How does a small binder hold a surface where oily and charged groups lie side by side? This site on the NinB protein, built mostly from helices, mixes leucines and aromatic rings with lysines and glutamates. Covering the former displaces water favorably, while covering the latter costs energy unless they find new partners. Our binder is a nanobody, and every structure and binding outcome here comes from computer prediction, with nothing measured in the laboratory.

The target sequence: MIKFNLTRMNLPLLITKLKELDFSKVWKVQVTERKPIRNLSQNDLYWAILEGISDHLGYTKDEIHELLKYKYLKYAKEVAGQPVVVVPSTSDLDTKQFAEYIENVLSFANEYGCSFQDGLPQHQAH

The starting nanobody: QVQLQESGGGLVQPGGSLRLSCAASGTTIRNRLMGWYRQAPGKERELVASITKGGKTYYAESVEGRFTISRDNVKNTLYLQMNSLKPEDTAMYYCRDVFTDSWGQGTQVTVSS

Modelled complex:
């Protein structure tokens, strides 16, 4: 599968790549608007916090990511009259929602003696 | 869904020992983040000790060196060994499965001369 981030400046390059396809086959082409992800510094902060929690508690980053999403982000919604539990991706959160989630994650970490300053772990004094 | 039942609380003199048990049912507590919490009258519930997936343990500063958390995967039971008990350890003690927010009913520990 070819993925290509199309801009006005690189349109000729996409045309060249399409001409190189094997036309003895039938191809499906999809074009979708690329949406910006959230503020990259906020996402970098989150994963740095997870690294510290992972080291402190002995989980992998992916494990703690999934467990914390389940703990703090799960919600019920109605599908065809039935309640369904949904756990969204953190990429589905807007900046405010993600900041609130990060505050919950920091509170969780602090309960276990893992605190942070500017996304960097700190040793807690006795 | 995990169900938790604490036991082993009671009245003990200062310097004494107690062992709390938390029997789990409905699912295994193996590899779960489990904790003991306590709540004294008029105070907020606080973490006392926890045990992680790999068996790593964490203790509140006030109980470090006196309390020991452990888990028996065969009996599906969490323990808190409490030694050198002090009057300030008097509280209702709760077992928790942290990521599911499951709590037991609590067991009272009273340390009094």
């Amino acid at each position: 599968m070819i993925k290509f981030n199309l801009t006005r400046m690189n349109l000729p390059l996409l045309i060249t790549k399409l001409k190189e396809l094997d036309f003895s086959k039938v191809w499906k082409v999809q074009v979708t608007e690329r949406k910006p992800i959230r503020n990259l510094s906020q996402n970098d902060l989150y994963w740095a916090i997870l690294e510290g929690i992972s080291d402190h508690l002995g989980y992998t980053k992916d494990e703690i990511h999934e467990l914390l999403k389940y703990k703090y982000l799960k919600y019920a919604k109605e599908v065809a009259g039935q309640p369904v539990v949904v756990v969204p991706s953190t990429s589905d959160l807007d900046t405010k929602q993600f900041a609130e989630y990060i505050e919950n994650v920091l509170s969780f970490a602090n309960e276990y003696g893992c605190s942070f300053q500017d996304g960097l772990p700190q040793h807690q004094a006795h | 869904q995990v169900q938790l039942q604490e036991s082993g609380g009671g009245l003990v003199q200062p310097g004494g020992s107690l062992r709390l048990s938390c029997a789990a049912s409905g699912t295994t507590i193996r590899n779960r983040l489990m904790g003991w919490y306590r709540q004294a009258p008029g105070k907020e519930r606080e973490l006392v000790a926890s045990i992680t997936k790999g068996g790593k343990t964490y203790y509140a500063e006030s109980v470090e060196g006196r309390f020991t958390i452990s888990r028996d995967n065969v009996k599906n039971t969490l323990y808190l060994q409490m030694n050198s008990l002090k009057p300030e350890d008097t509280a209702m003690y709760y077992c928790r499965d942290v990521f599911t927010d499951s709590w037991g009913q609590g067991t009272q520990v009273t340390v009094s001369s």

Residues are numbered sequentially along each chain, not by an antibody scheme. Each design makes a swap in the parent, meaning the best design so far.

Is F99I, in the nanobody's CDR3 loop, harmful or helpful? Harmful, the prediction says. The parent's F99 rests against target L67, L68 and F108, whereas the isoleucine design cannot be placed reliably. A smaller, branched side chain probably covers this hydrophobic patch less well than a flat ring.

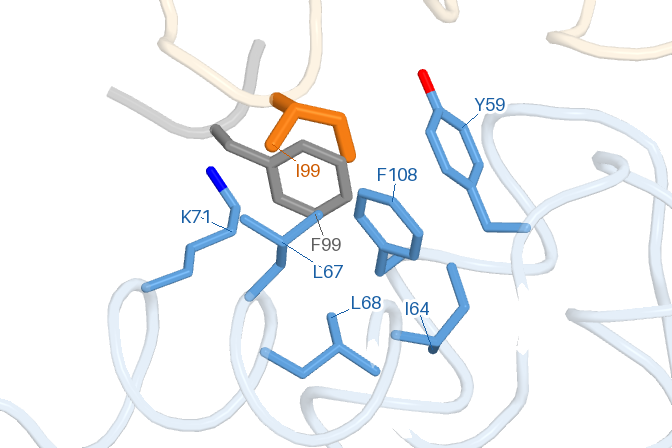
F99I near target L67, L68 and F108, with the old side chain gray, the new one orange and target residues blue. The close-ups each come from a single predicted structure, whose polar contacts are dashed; a bond that most other predictions lack is treated as absent in the text.

Is Y58I, in CDR2, neutral for binding? No, it is predicted to be beneficial. The tyrosine lies against target H56 and L57 and hydrogen-bonds to the H56 backbone. Isoleucine only grazes those residues and target Y112, while binder T100 gains contact with target Y70. The thinner local contacts do not explain the gain, though the binder may settle differently. Y58I joins the parent.

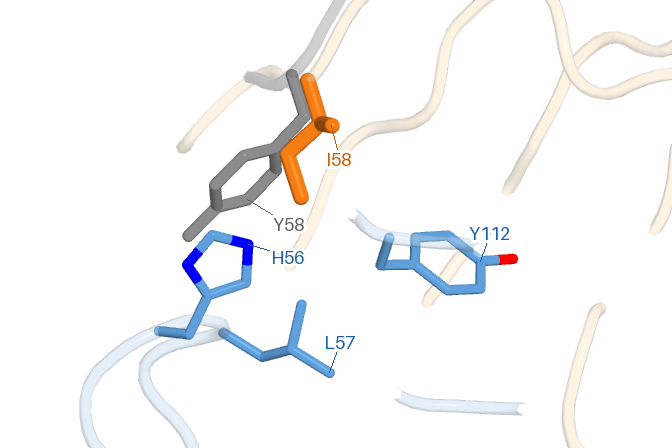
Y58I beside target H56, L57 and Y112.

Would L33V, in CDR1, be preferred over the parent? No, the parent is predicted to bind far better. Binder L33 meets target F108 and Y112, and its backbone hydrogen-bonds to target Y59. With valine, no dependable arrangement emerges. It is also hydrophobic, but may be too short to reach the rings.

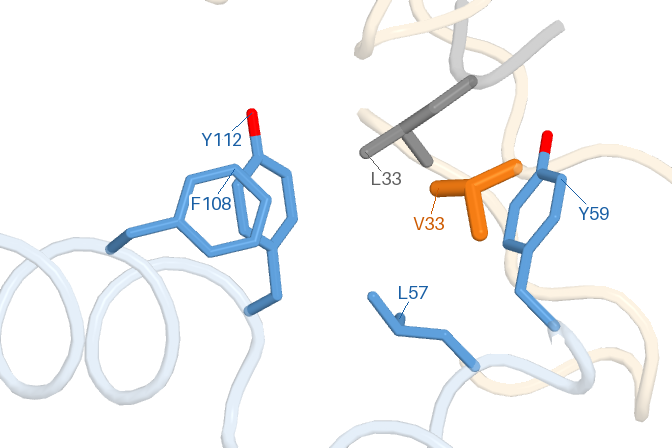
L33V among target L57, Y59, F108 and Y112.

If we make F99L, does binding suffer? Yes, severely in the prediction. Binder F99 now touches target L67, L68, K71 and F108, and the leucine design's placement is uncertain. As with isoleucine, hydrophobicity alone seems unable to replace the ring's broad face.

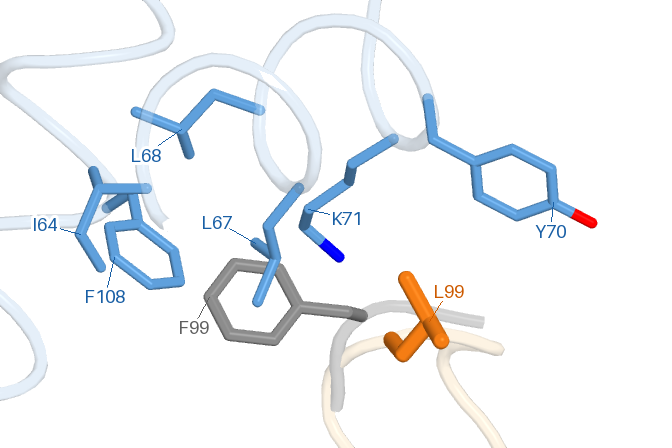
F99L with target L67, L68, K71 and F108.

Is D101S, in CDR3, harmful or helpful? Harmful, by the computation. Binder D101 forms a salt bridge with target K71, and the serine design finds no convincing fit. Loss of the negative charge is the likely cause.

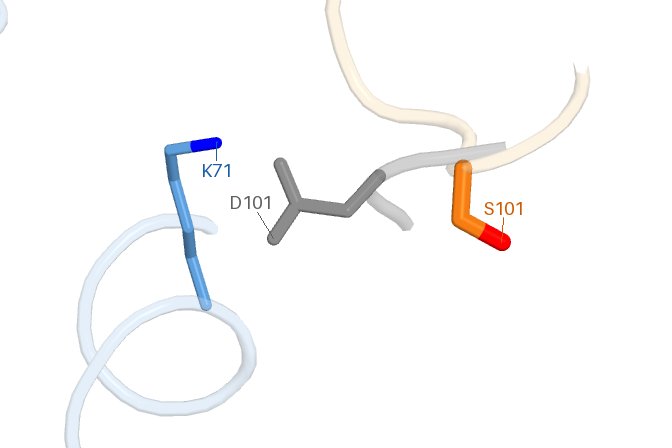
D101S next to target K71.

Is R96Y, also in CDR3, a neutral change? No, it brings a large predicted benefit. Binder R96 makes a salt bridge with target E111, but also holds its positive charge near target K71. Tyrosine gives up the bridge and hydrogen-bonds to K71, plausibly turning a repulsion into an attraction.

Other contacts shift too. Binder L33 trades packing against target F108 for Y59, while binder V98 picks up F108 and loses its backbone hydrogen bond to K71. Binder K56 gains a hydrogen bond to target H56, and binder T52 loses its bond to the backbone of target L57. The parent now carries Y58I+R96Y.

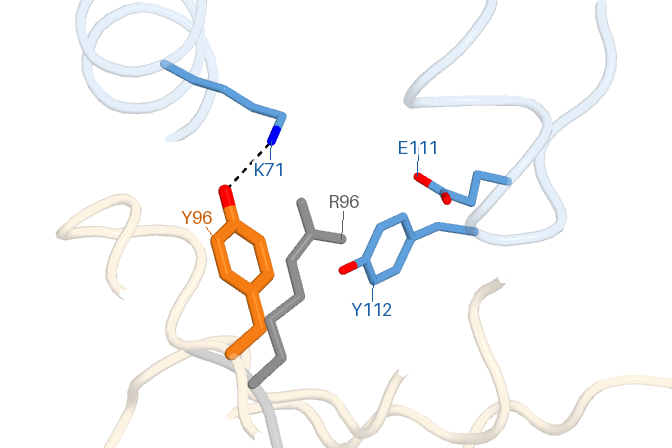
R96Y with target K71, E111 and Y112.

Would L33Y be preferred over this new parent? No, the parent is expected to bind far better. Binder L33 sits against target Y59 and Y112, still bonding to Y59 through its backbone. The tyrosine design has no trustworthy placement, perhaps because its larger, polar-tipped side chain crowds those rings.

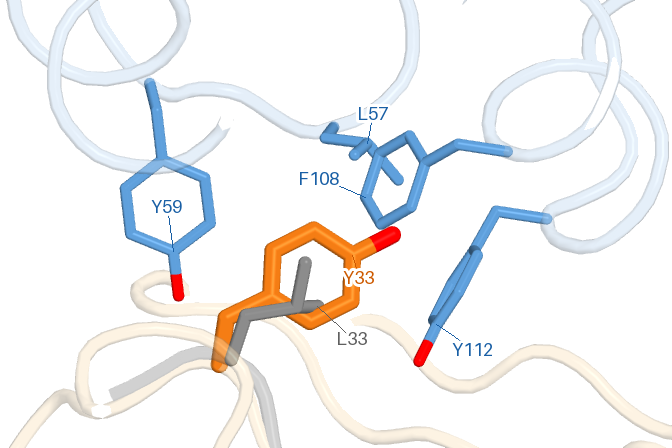
L33Y laid onto the parent's pose, near target Y59, F108 and Y112.

If we make Y96F, does binding suffer? Yes, predicted binding falls sharply. Removing the hydroxyl removes the hydrogen bond to target K71, and the remaining ring keeps no steady contact. Binder D101 also stops packing against target Y70 and K71. This suggests that tyrosine contributes through its hydroxyl, beyond simply replacing a positive charge.

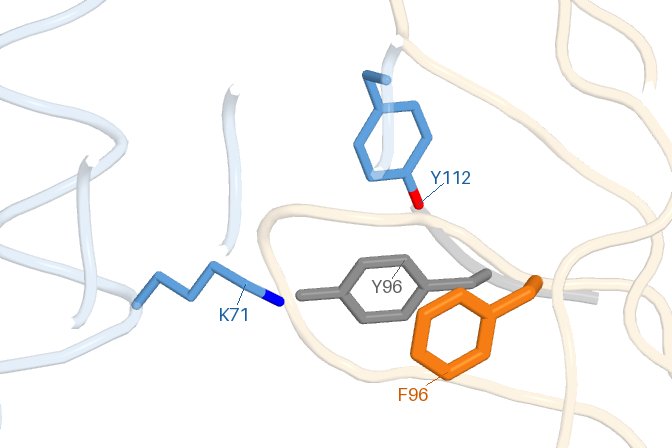
Y96F beside target K71 and Y112.

Is F99L harmful or helpful now that the parent has Y96? Very harmful, according to the prediction. Here F99 lies against target Y59 and L67, while leucine merely brushes target L67 and Y70. The ring's neighbors have changed, yet its size and shape still appear to matter.

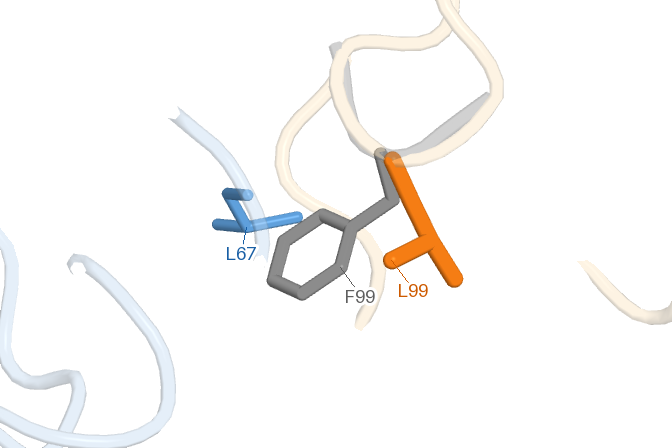
F99L near target L67, with the old binder laid onto the new pose.

Is D101W neutral for binding? No, it is computed to be strongly detrimental. In this parent, D101 packs against target Y70 and K71 and forms salt bridges with target K71 and K74. Tryptophan leaves the binder's position unresolved. It has no charge to offer the lysines, and its bulk may be hard to accommodate.

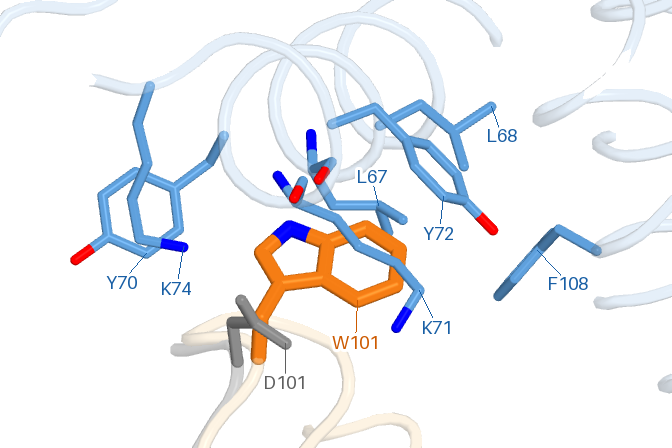
D101W laid onto the parent's pose, among target residues including Y70, K71 and K74.

Would D101S be preferred over the present parent? No, the parent is predicted to bind better. Serine keeps the aspartate's contact with target Y70, but loses the packing against target K71 and the salt bridges to K71 and K74. Touching the ring is apparently not enough.

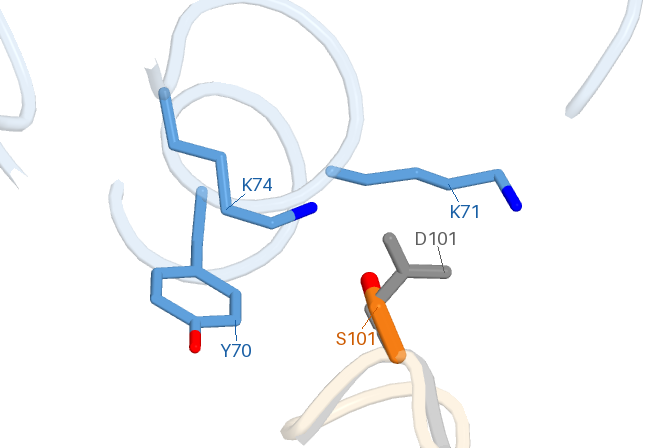
D101S with target Y70, K71 and K74.

If we make R32F, in CDR1, does binding suffer? Yes, the predicted loss is large. Binder R32 hydrogen-bonds to target Y59 through its backbone, and the phenylalanine design cannot be positioned with confidence. Since phenylalanine has the same backbone, the contacts do not explain this result.

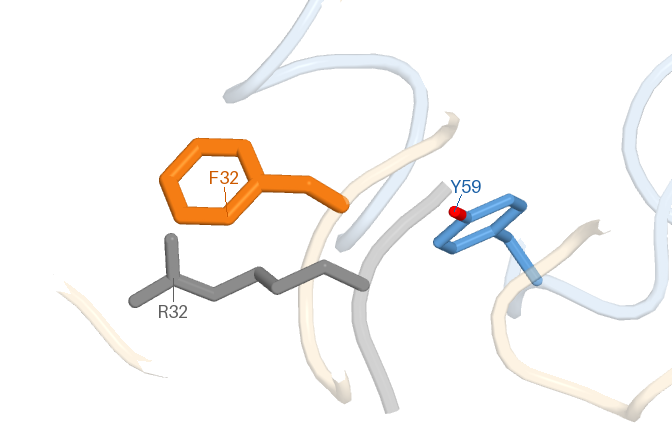
R32F beside target Y59.

Is D101T harmful or helpful? Very harmful, as modelled. Threonine preserves the packing against target Y70 and K71 and even hydrogen-bonds to target K74, but the salt bridges are gone. A neutral hydrogen bond seems a poor substitute for charge pairing here, although that does not explain why threonine costs more than serine.

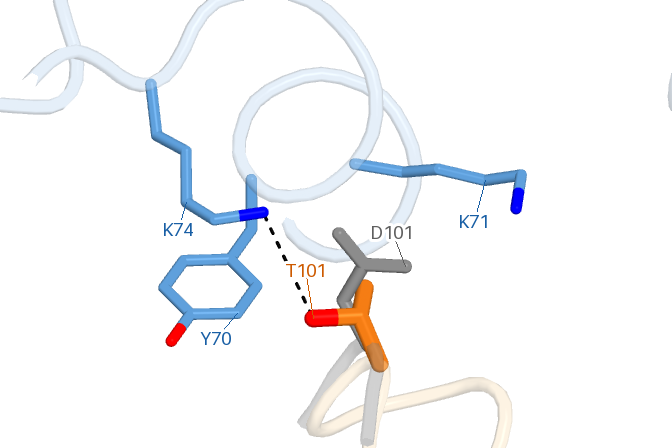
D101T near target Y70, K71 and K74.

Is D101N a neutral change for binding? No, it carries a heavy predicted penalty. Of the aspartate's contacts, asparagine retains only target Y70, while binder V98 gains a contact with target L67. Asparagine has nearly the shape of aspartate without the charge, so this is our clearest sign that charge matters at this position.

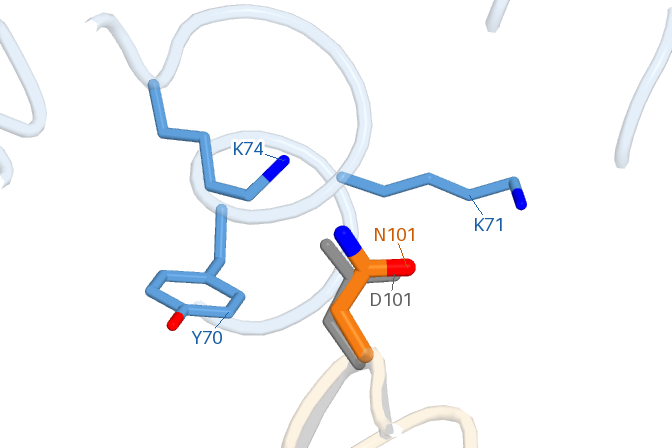
D101N with target Y70, K71 and K74, the old binder laid onto the new pose.

Would D101Y be preferred over the parent? No, the computation favors the parent by a wide margin. An uncharged ring replaces the carboxylate that pairs with target K71 and K74, and no reliable complex results. Tyrosine suits K71 from binder position 96, but seemingly cannot do the aspartate's job from here.

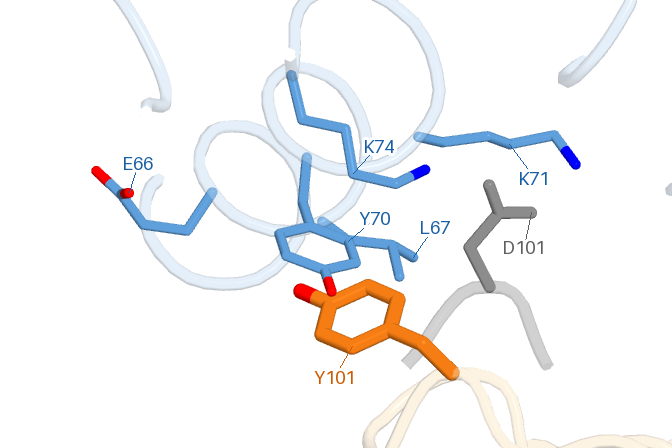
D101Y among target E66, L67, Y70, K71 and K74.

If we make L33S, does binding suffer? Yes, it is expected to suffer greatly. Leucine's packing against target Y59 and Y112 gives way to an uncertain binding geometry. Small, polar serine probably leaves those aromatic faces poorly covered.

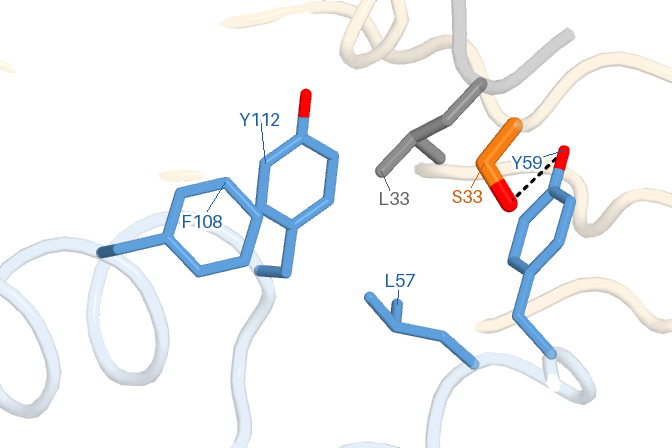
L33S near target L57, Y59, F108 and Y112.

Is L33T harmful or helpful? Very harmful, the prediction indicates. Where leucine nestles against target Y59 and Y112, threonine yields no settled placement. It branches close to the backbone like valine and carries a hydroxyl like serine, so it may lack both reach and hydrophobic surface.

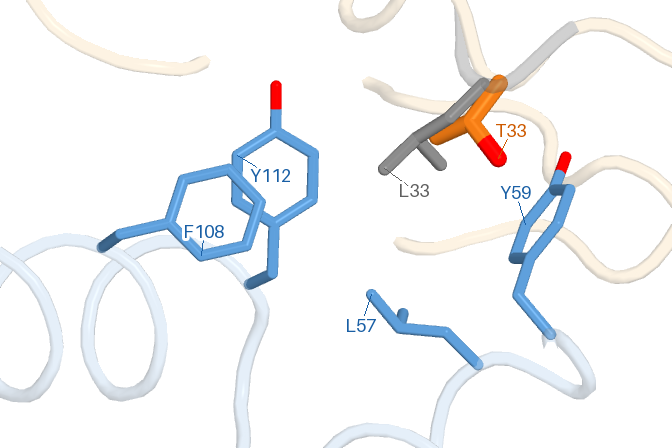
L33T laid onto the parent's pose, with target Y59, F108 and Y112.

Is T52A, in CDR2, neutral for binding? No, it is predicted to be beneficial. Binder T52 touches target L57 and Y59. Alanine keeps only Y59, and binder K56 gains packing against target H56. The threonine's hydrogen bond has already disappeared with R96Y, so trimming it may remove an idle polar group and let the loop settle. T52A is kept.

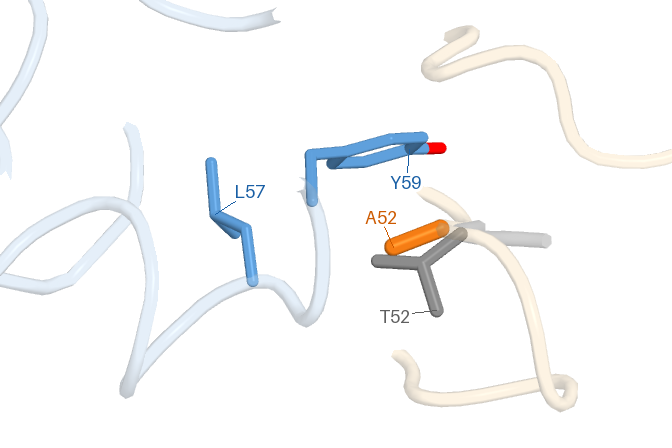
T52A beside target L57 and Y59.

The best design overall is Y58I+R96Y+T52A. It is predicted to bind far better than the starting nanobody, with moderate confidence in the modelled interface.

Its sequence: QVQLQESGGGLVQPGGSLRLSCAASGTTIRNRLMGWYRQAPGKERELVASIAKGGKTIYAESVEGRFTISRDNVKNTLYLQMNSLKPEDTAMYYCYDVFTDSWGQGTQVTVSS

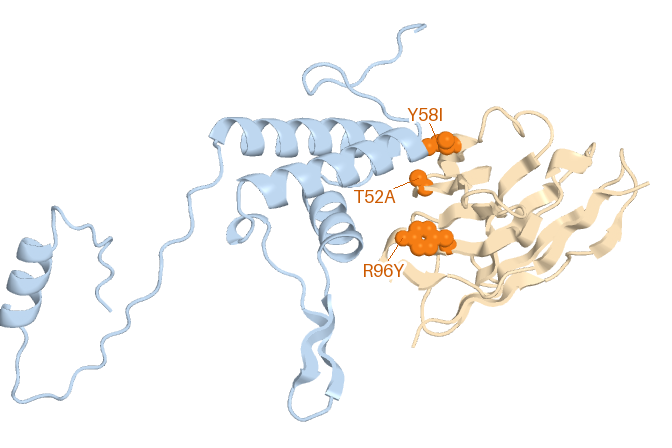
The whole final complex, with the target pale blue, the binder pale orange and the side chains changed by Y58I+R96Y+T52A as orange spheres.

So what does this target want from a binder? At its lysines, the predictions favor specific partners: an aspartate at binder position 101 for target K71 and K74, and a tyrosine at binder position 96 offering its hydroxyl to K71. On its hydrophobic surface, they favor binder L33 against target Y59 and Y112, and binder F99 against target Y59 and L67. Binder V98 and framework residues Y37 and L47 cover the region around target F108, E111 and Y112, though no swap tests them. In CDR2, the smaller, nonpolar A52 and I58 are preferred to the original hydroxyl-bearing residues.

The predictions argue against removing the charge at binder position 101, using arginine or phenylalanine at 96, replacing the ring at 99 with an aliphatic chain, or making 33 shorter, bulkier or polar. They also disfavor phenylalanine at 32, for reasons the contacts leave open.